We begin with an 88-residue minibinder whose strands and loops lie across a largely helical surface of its target, an excisionase-family DNA-binding domain protein from Eggerthellaceae. All structures and binding effects here are computed, not measured.

Here is the target: MLSTKEAATRLGVSEPRVRAMLNKHVLEGTKIGRTWAVSEQSVENRMHTRPSAGRPRKDSSTAPAAPSYDIEAARRLYRECRATLSGTFNSAFLDQAESKEEEDFYVAVSTFFLQKRQQELIEQGVF

And here is the starting design: GIRKAYANVNYRDGTSDDNLPLDVVEGETFEEARLRGAREALRIARKEYSPSEIVLIHVWLIFEELEPLWTTPFRIDPDGEVVEYQFQ

A model of the two together, with the target as the first chain:
């Protein structure tokens, strides 16, 4: 496992860039307290397979119609929940809830993703 | 029995302390360990944050067997004390 400074040196980028890559899951690591432990394999993989400049997402406005009960819509909701409600949880979501049910939803979903991540780390032998 | 205990603390500024190791006390019940763990996490967080800056604390316990992970959310009440999050 590498520090963010060590990972930054190997990748030729800044430490803030390494932290951004970790937060976006482009680089793998485990955060303990406020400190990242960066996967050495993930850094090595990135060094040898890093894509060129990213391609901006085009507007994709006209996908074909999905089936009448739409698993792709459910998958999109799952991915959006994971993107918004996993990891560091912003208090604004709780403070801005318009009902107890909405507040409960944010806490329940964020707890679910945290528990899944914790389970993964245990299975990997990190804890 | 409980093998390890950890906490995750979310702050109002959008940062977090993740996977903080907590003490494990032999002989504690599951309920006792969760609450003591939450209090320990609060004490650690208070080194840099006031209670009003702490949004959520999760205490998670790892058991000796291949038992399920148990993760419990806590909030901070107006008196600055941890209280288990209550779903309705």
């Amino acid at each position: 496992m590498l520090s963010t400074k060590e990972a930054a040196t190997r990748l030729g980028v800044s430490e803030p860039r390494v932290r951004a890559m970790l937060n976006k899951h482009v680089l793998e690591g485990t955060k303990i307290g406020r400190t990242w432990a960066v996967s050495e394999q993930s850094v090595e993989n990135r060094m040898h397979t890093r894509p060129s400049a990213g391609r901006p997402r085009k507007d994709s406005s006209t996908a074909p119609a999905a089936p009448s009960y739409d698993i792709e819509a459910a998958r999109r909701l799952y991915r959006e929940c994971r993107a918004t409600l996993s990891g560091t949880f912003n208090s604004a979501f709780l403070d801005q809830a318009e009902s107890k049910e909405e507040e409960d939803f944010y806490v329940a979903v964020s707890t679910f993703f945290l528990q899944k991540r914790q389970q993964e780390l245990i299975e990997q032998g990190v804890f | 029995g409980i093998r390890k205990a950890y906490a995750n603390v979310n702050y109002r500024d959008g940062t977090s302390d993740d996977n903080l190791p907590l003490d494990v006390v032999e002989g504690e019940t599951f309920e006792e360990a969760r609450l003591r763990g939450a209090r320990e996490a609060l004490r650690i967080a208070r080194k840099e944050y006031s209670p009003s800056e702490i949004v959520l604390i999760h205490v998670w316990l790892i058991f000796e067997e291949l038992e399920p992970l148990w993760t419990t959310p806590f909030r901070i009440d107006p008196d600055g004390e941890v209280v288990e999050y209550q779903f309705q």

At one end of the site, the binder's tail meets target K100, E103, D104 and V107. In the middle, binder H58 faces target T111 and L114, and farther along, binder W60 and L69 cover the stretch from target Q115 to F127. Off to the side, binder N10 rests against target F89, while the second strand reaches target K31, G33 and R34. We compare each mutant with the template, meaning the best design so far.

Our first mutant is N10→D, in the binder's first strand. Should this mutation be made, recognition of the target is predicted to improve. The asparagine simply leans on target F89, whereas the aspartate also touches T88 and hydrogen-bonds to the F89 backbone. Binder V55 and L56 now reach F89 too. A carboxylate is a good hydrogen-bond acceptor, so it plausibly anchors this target loop. D10 goes into the template.

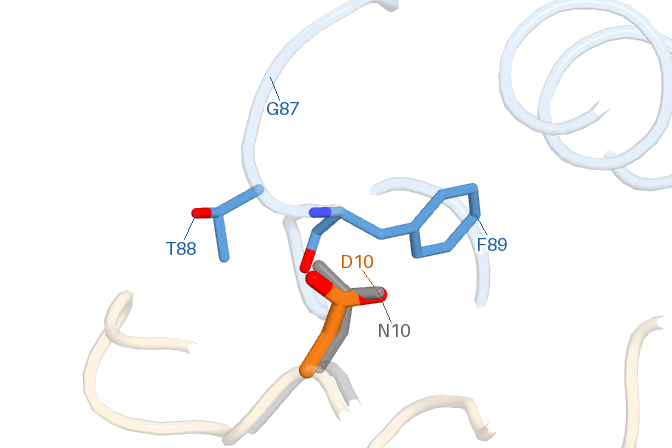
N10→D beside target G87, T88 and F89, with the old side chain gray, the new one orange and the target's residues blue. Here and below, any dashes link polar atoms that lie close in one sampled model; only those that persist from model to model count as bonds in the text.

Next we pair H58→R, in the third strand, with T71→I, in a loop. In summary, a predicted improvement. Arginine keeps the histidine's contacts with target T111 and L114 and extends a hydrogen bond to S110. Isoleucine gives up the threonine's hydrogen bond to target Q118, stays against T111 and Q115, and adds nonpolar contact with L114. Binder W60, meanwhile, loses target I122. Either the longer polar reach or the greasier surface could be responsible, and we carry both mutations forward.

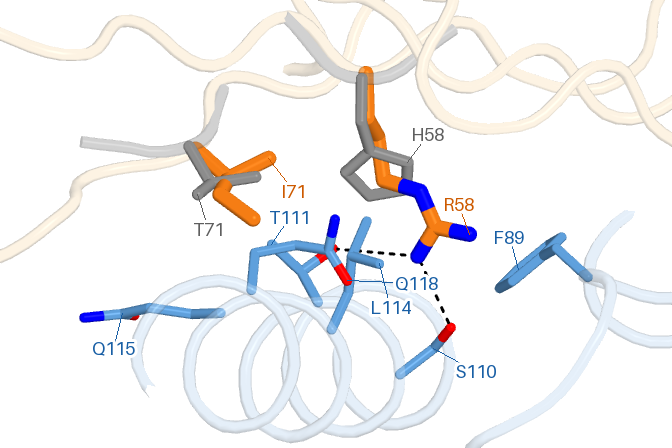
H58→R and T71→I among target S110, T111, L114, Q115 and Q118.

Now take N19→M, in a binder loop. For the modelled complex, this is an affinity-reducing change. In the template, N19 hydrogen-bonds to target Q118 and touches F127. Methionine touches both but loses the hydrogen bond, which may be the cost. Binder I62 and L69 also shed some packing, and a new salt bridge from binder D18 to target R117 does not compensate. We keep N19.

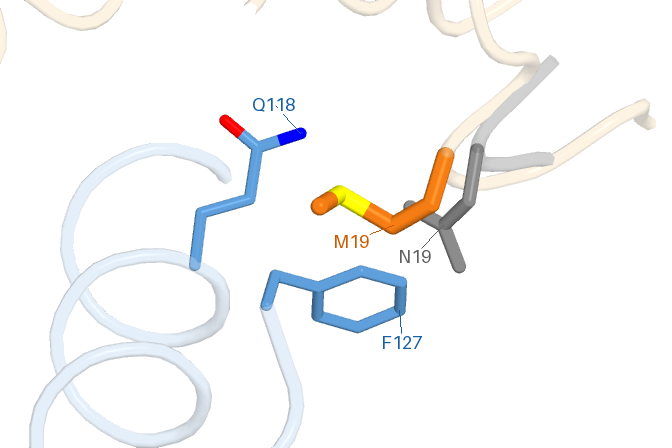
N19→M with target Q118 and F127.

What about D10→I? With this mutation, we expect recognition to deteriorate. Isoleucine still meets target F89, but it loses T88, and its side chain cannot hydrogen-bond to the backbone. Binder V55 also leaves target F89, and binder W60 leaves target F127. A neighbouring phenylalanine may look like an invitation to add hydrophobic surface, yet the polar anchor seems more valuable. D10 stays.

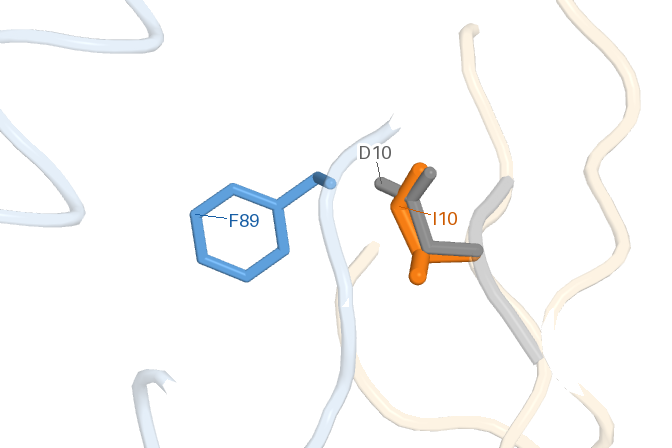
D10→I next to target F89, with the old binder laid onto the new pose.

The next mutant combines F63→L, in the third strand, and L66→N, in a loop. The computed verdict is a neutral change. Neither position makes lasting contact with the target, before or after, which probably explains it. The template is unchanged.

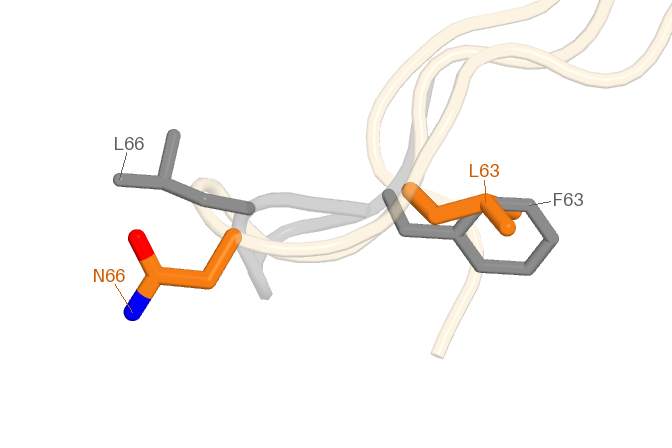
F63→L and L66→N, with the old binder overlaid on the new pose and no target residue near enough to draw.

Then come the loop mutations S50→E and L69→P. In the complex, this pair is predicted to be affinity-neutral. Position 50 stays off the interface. L69 lies against target Q115, Q118, Q119 and I122, and proline's nonpolar ring covers the same residues, keeping the backbone hydrogen bond to Q115 though not the one to Q119. Binder P68 gains contact nearby, while binder R58 lets go of target T111. These shifts may offset one another, and we adopt neither mutation.

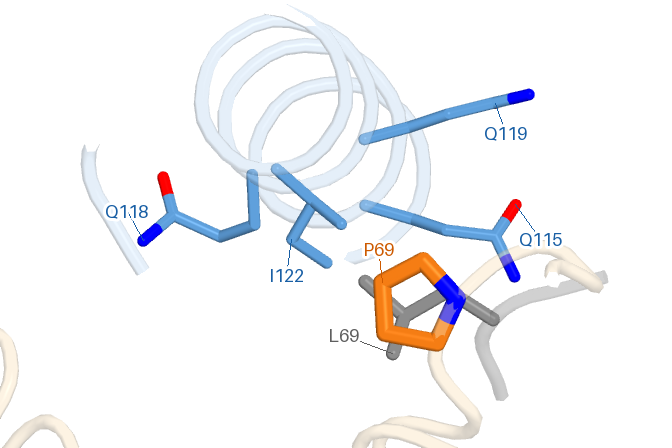
L69→P against target Q115, Q118, Q119 and I122, with the old binder overlaid on the new pose.

Suppose we make D10→L together with F63→D. Recognition is then predicted to weaken. Leucine trades the aspartate's hold on target T88 and F89 for contact with S91, and binder V55 and L56 come away from F89. This echoes isoleucine at the same position. Residue 63 still does not engage the target, but a charge there could disturb the binder's own strand, so the blame may be shared. We discard both.

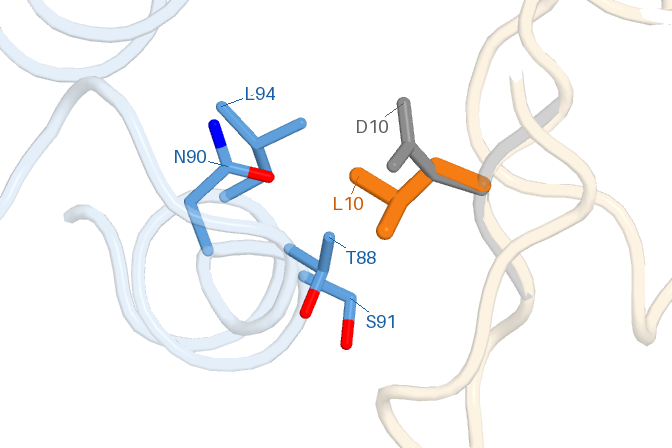
D10→L near target T88, N90, S91 and L94, with the old binder superposed on the new pose.

We turn to E31→V, in the binder's first helix. In short, no predicted gain or loss. Neither side chain holds any contact with the target, so removing this charge appears to matter little to the interface. We keep the glutamate.

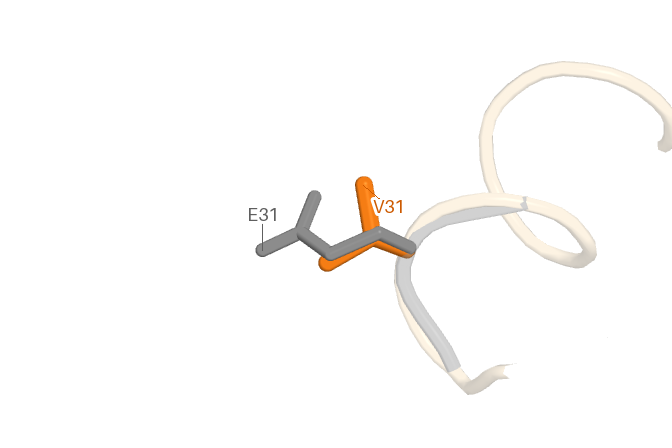
E31→V, with the old binder superposed on the new pose and no target residue within drawing range.

Now consider N19→F with F87→K, in the tail. For the bound pair, the predicted affinity falls sharply. Phenylalanine at 19 touches target L121 and F127 but forfeits the hydrogen bond to Q118. In the tail, F87 sits on target D104, V107 and A108, whereas lysine finds no stable partner, even with acidic D104 there. Binder Y85 also loses its hydrogen bond to target K100. Uncovering that nonpolar patch probably adds to the damage at 19, although we cannot separate the effects. Neither mutation is kept.

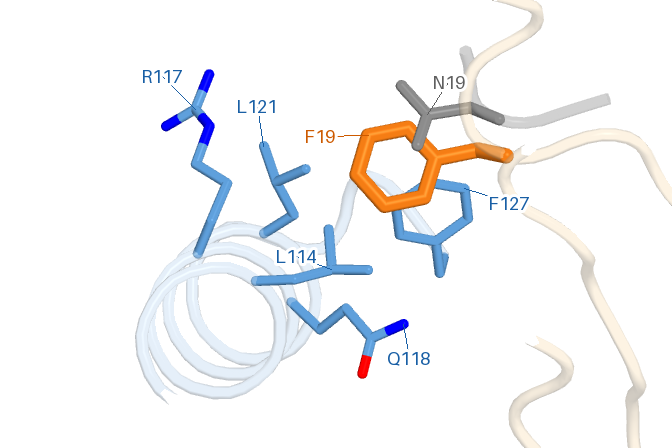
N19→F among target L114, R117, Q118, L121 and F127.

Our next pair is R58→K and L69→D. Should both be made, modelled recognition deteriorates. Lysine preserves much of the arginine's role, losing the hydrogen bond to target T111 but retaining the one to S110. Aspartate at 69 keeps only a backbone hydrogen bond to target Q115, and all the leucine's packing disappears. That short, charged side chain looks the likelier culprit, though it is not tested alone. The template stands.

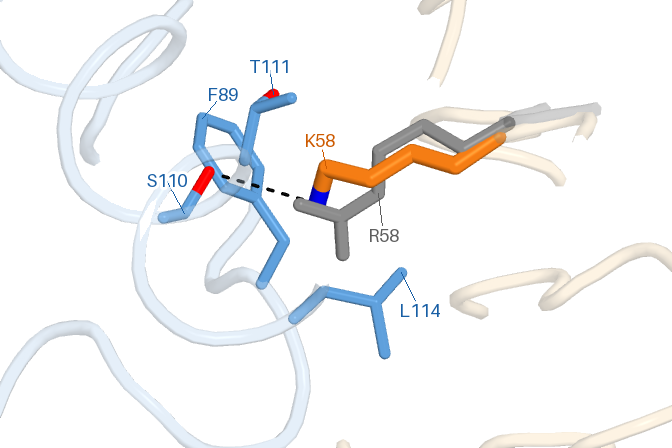
R58→K with target F89, S110, T111 and L114.

Then we have R58→H, restoring the starting residue, with V82→A in the fifth strand. The prediction amounts to a neutral change. Histidine loses the hydrogen bond to target S110 but holds T111 and L114, and position 82 is clear of the target either way. This suggests that I71 may have supplied more of the earlier gain than R58, with the caveat that V82 changes too. We stay with the template.

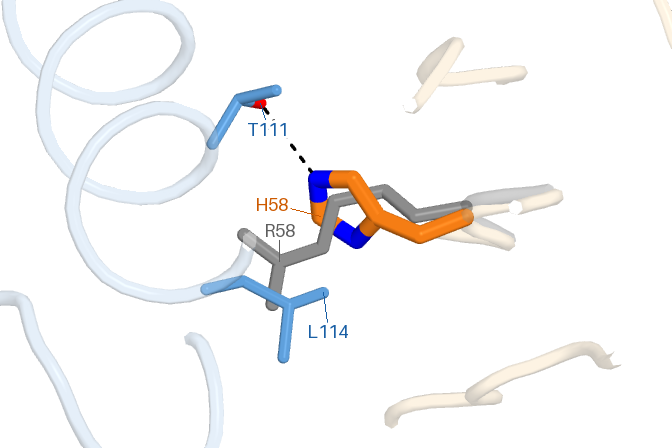
R58→H beside target T111 and L114, with the old binder laid onto the new pose.

We can also combine R58→H with L69→P. In the modelled complex, this mutant is affinity-neutral. Histidine again hydrogen-bonds to target T111, and proline lies against target Q118, Q119 and I122 while its backbone holds Q115. Unlike aspartate, proline preserves most of the leucine's packing, which may be why it is tolerated. Neither mutation goes forward.

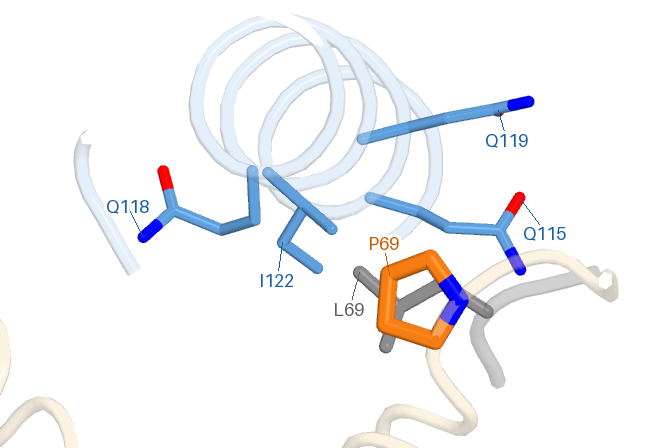
L69→P facing target Q115, Q118, Q119 and I122, with the old binder laid onto the new pose.

Take W60→H, in the third strand, together with L69→Y. With these mutations, recognition is expected to deteriorate greatly. Tryptophan spans target Q118 and F127. The smaller histidine touches L114 and hydrogen-bonds to Q118, but no longer reaches F127. Tyrosine at 69 keeps target Q115, Q118 and I122 while losing Q119 altogether. Perhaps one ring is too small and the other too bulky, but the contacts alone do not explain so large a drop. We retain W60 and L69.

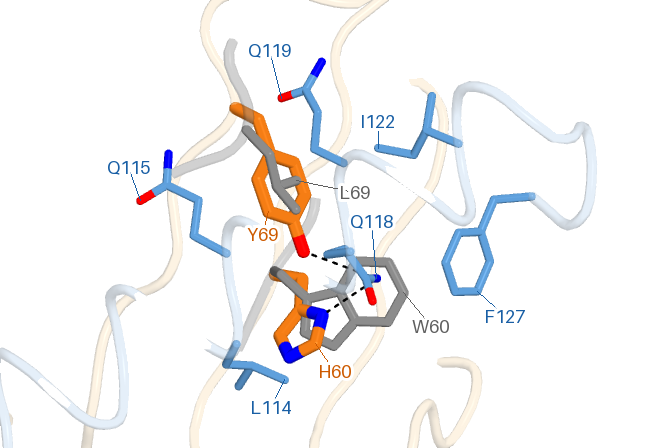
W60→H and L69→Y among target L114, Q115, Q118, Q119, I122 and F127.

Next is I71→V. In summary, predicted binding is about the same. Valine, a carbon shorter, loses target L114 but remains against T111 and Q115, and its backbone hydrogen-bonds to Q115. Either branched nonpolar residue seems to serve, and I71 remains.

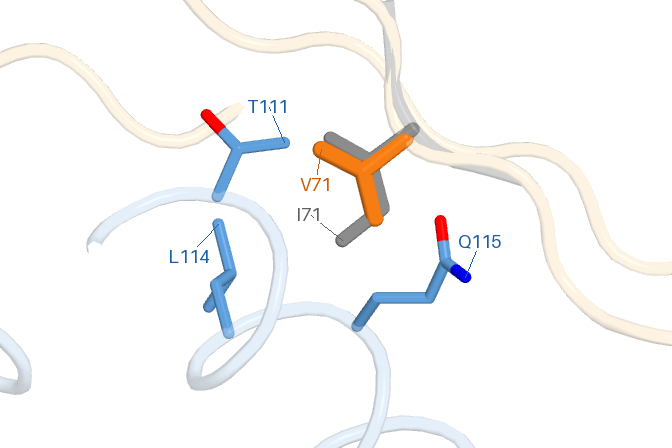
I71→V near target T111, L114 and Q115, with the old binder overlaid on the new pose.

Here is L69→P on its own. For the complex, it is computed to be an affinity-neutral change. Proline covers the same target residues as leucine, without the backbone hydrogen bond to Q119. Binder P68 picks up target Q119, and binder R58 releases target T111. So proline needs no accompanying mutation to be tolerated, but it offers no advantage, and we keep leucine.

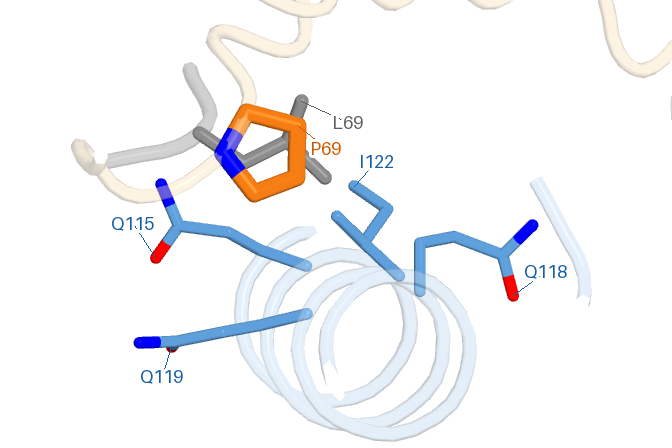
L69→P with target Q115, Q118, Q119 and I122.

Now we put N19→Y alongside W60→V. Should we make these, recognition is predicted to decline. Tyrosine touches target Q118, L121 and F127 but, like methionine and phenylalanine, lacks the asparagine's hydrogen bond. Valine at 60 reaches only target Q118, and binder I62 also slips off target F127. Both mutations resemble earlier setbacks, so either could contribute, and we take neither.

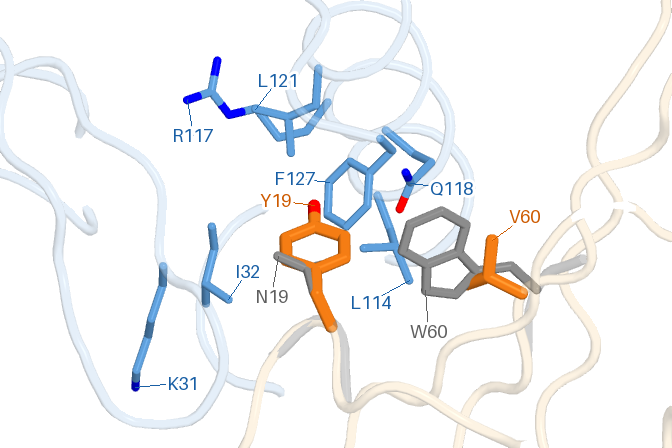
N19→Y and W60→V near target L114, Q118, L121 and F127, with the old binder superposed on the new pose.

The best design overall therefore carries N10→D, H58→R and T71→I. It is predicted to bind far better than the starting design, and its interface is modelled with confidence. The initial contacts with target K31, G33 and R34 are no longer part of it.

Its sequence is: GIRKAYANVDYRDGTSDDNLPLDVVEGETFEEARLRGAREALRIARKEYSPSEIVLIRVWLIFEELEPLWITPFRIDPDGEVVEYQFQ

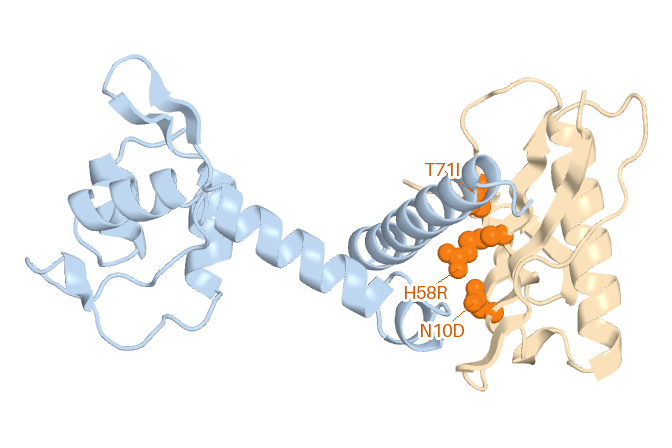
The whole final complex, with the target pale blue, the binder pale orange and the side chains that differ from the start as orange spheres.

So what does this target want? The predictions favor small polar side chains at two binder positions: aspartate at 10, for the backbone of target F89, and asparagine at 19, for target Q118. Along the target helix, they favor isoleucine or valine at binder position 71, and arginine or histidine at 58, facing target T111 and L114. They also favor leucine or proline at binder position 69, a broad tryptophan at 60 reaching target F127, and phenylalanine at 87 over target V107 and A108, though the evidence for 60 and 87 comes only from paired mutations.

They argue against hydrophobic replacements at binder positions 10 and 19 and, less certainly, against shrinking 60, placing aspartate or tyrosine at 69, or putting lysine at 87. Mutations away from the interface bring no predicted gain.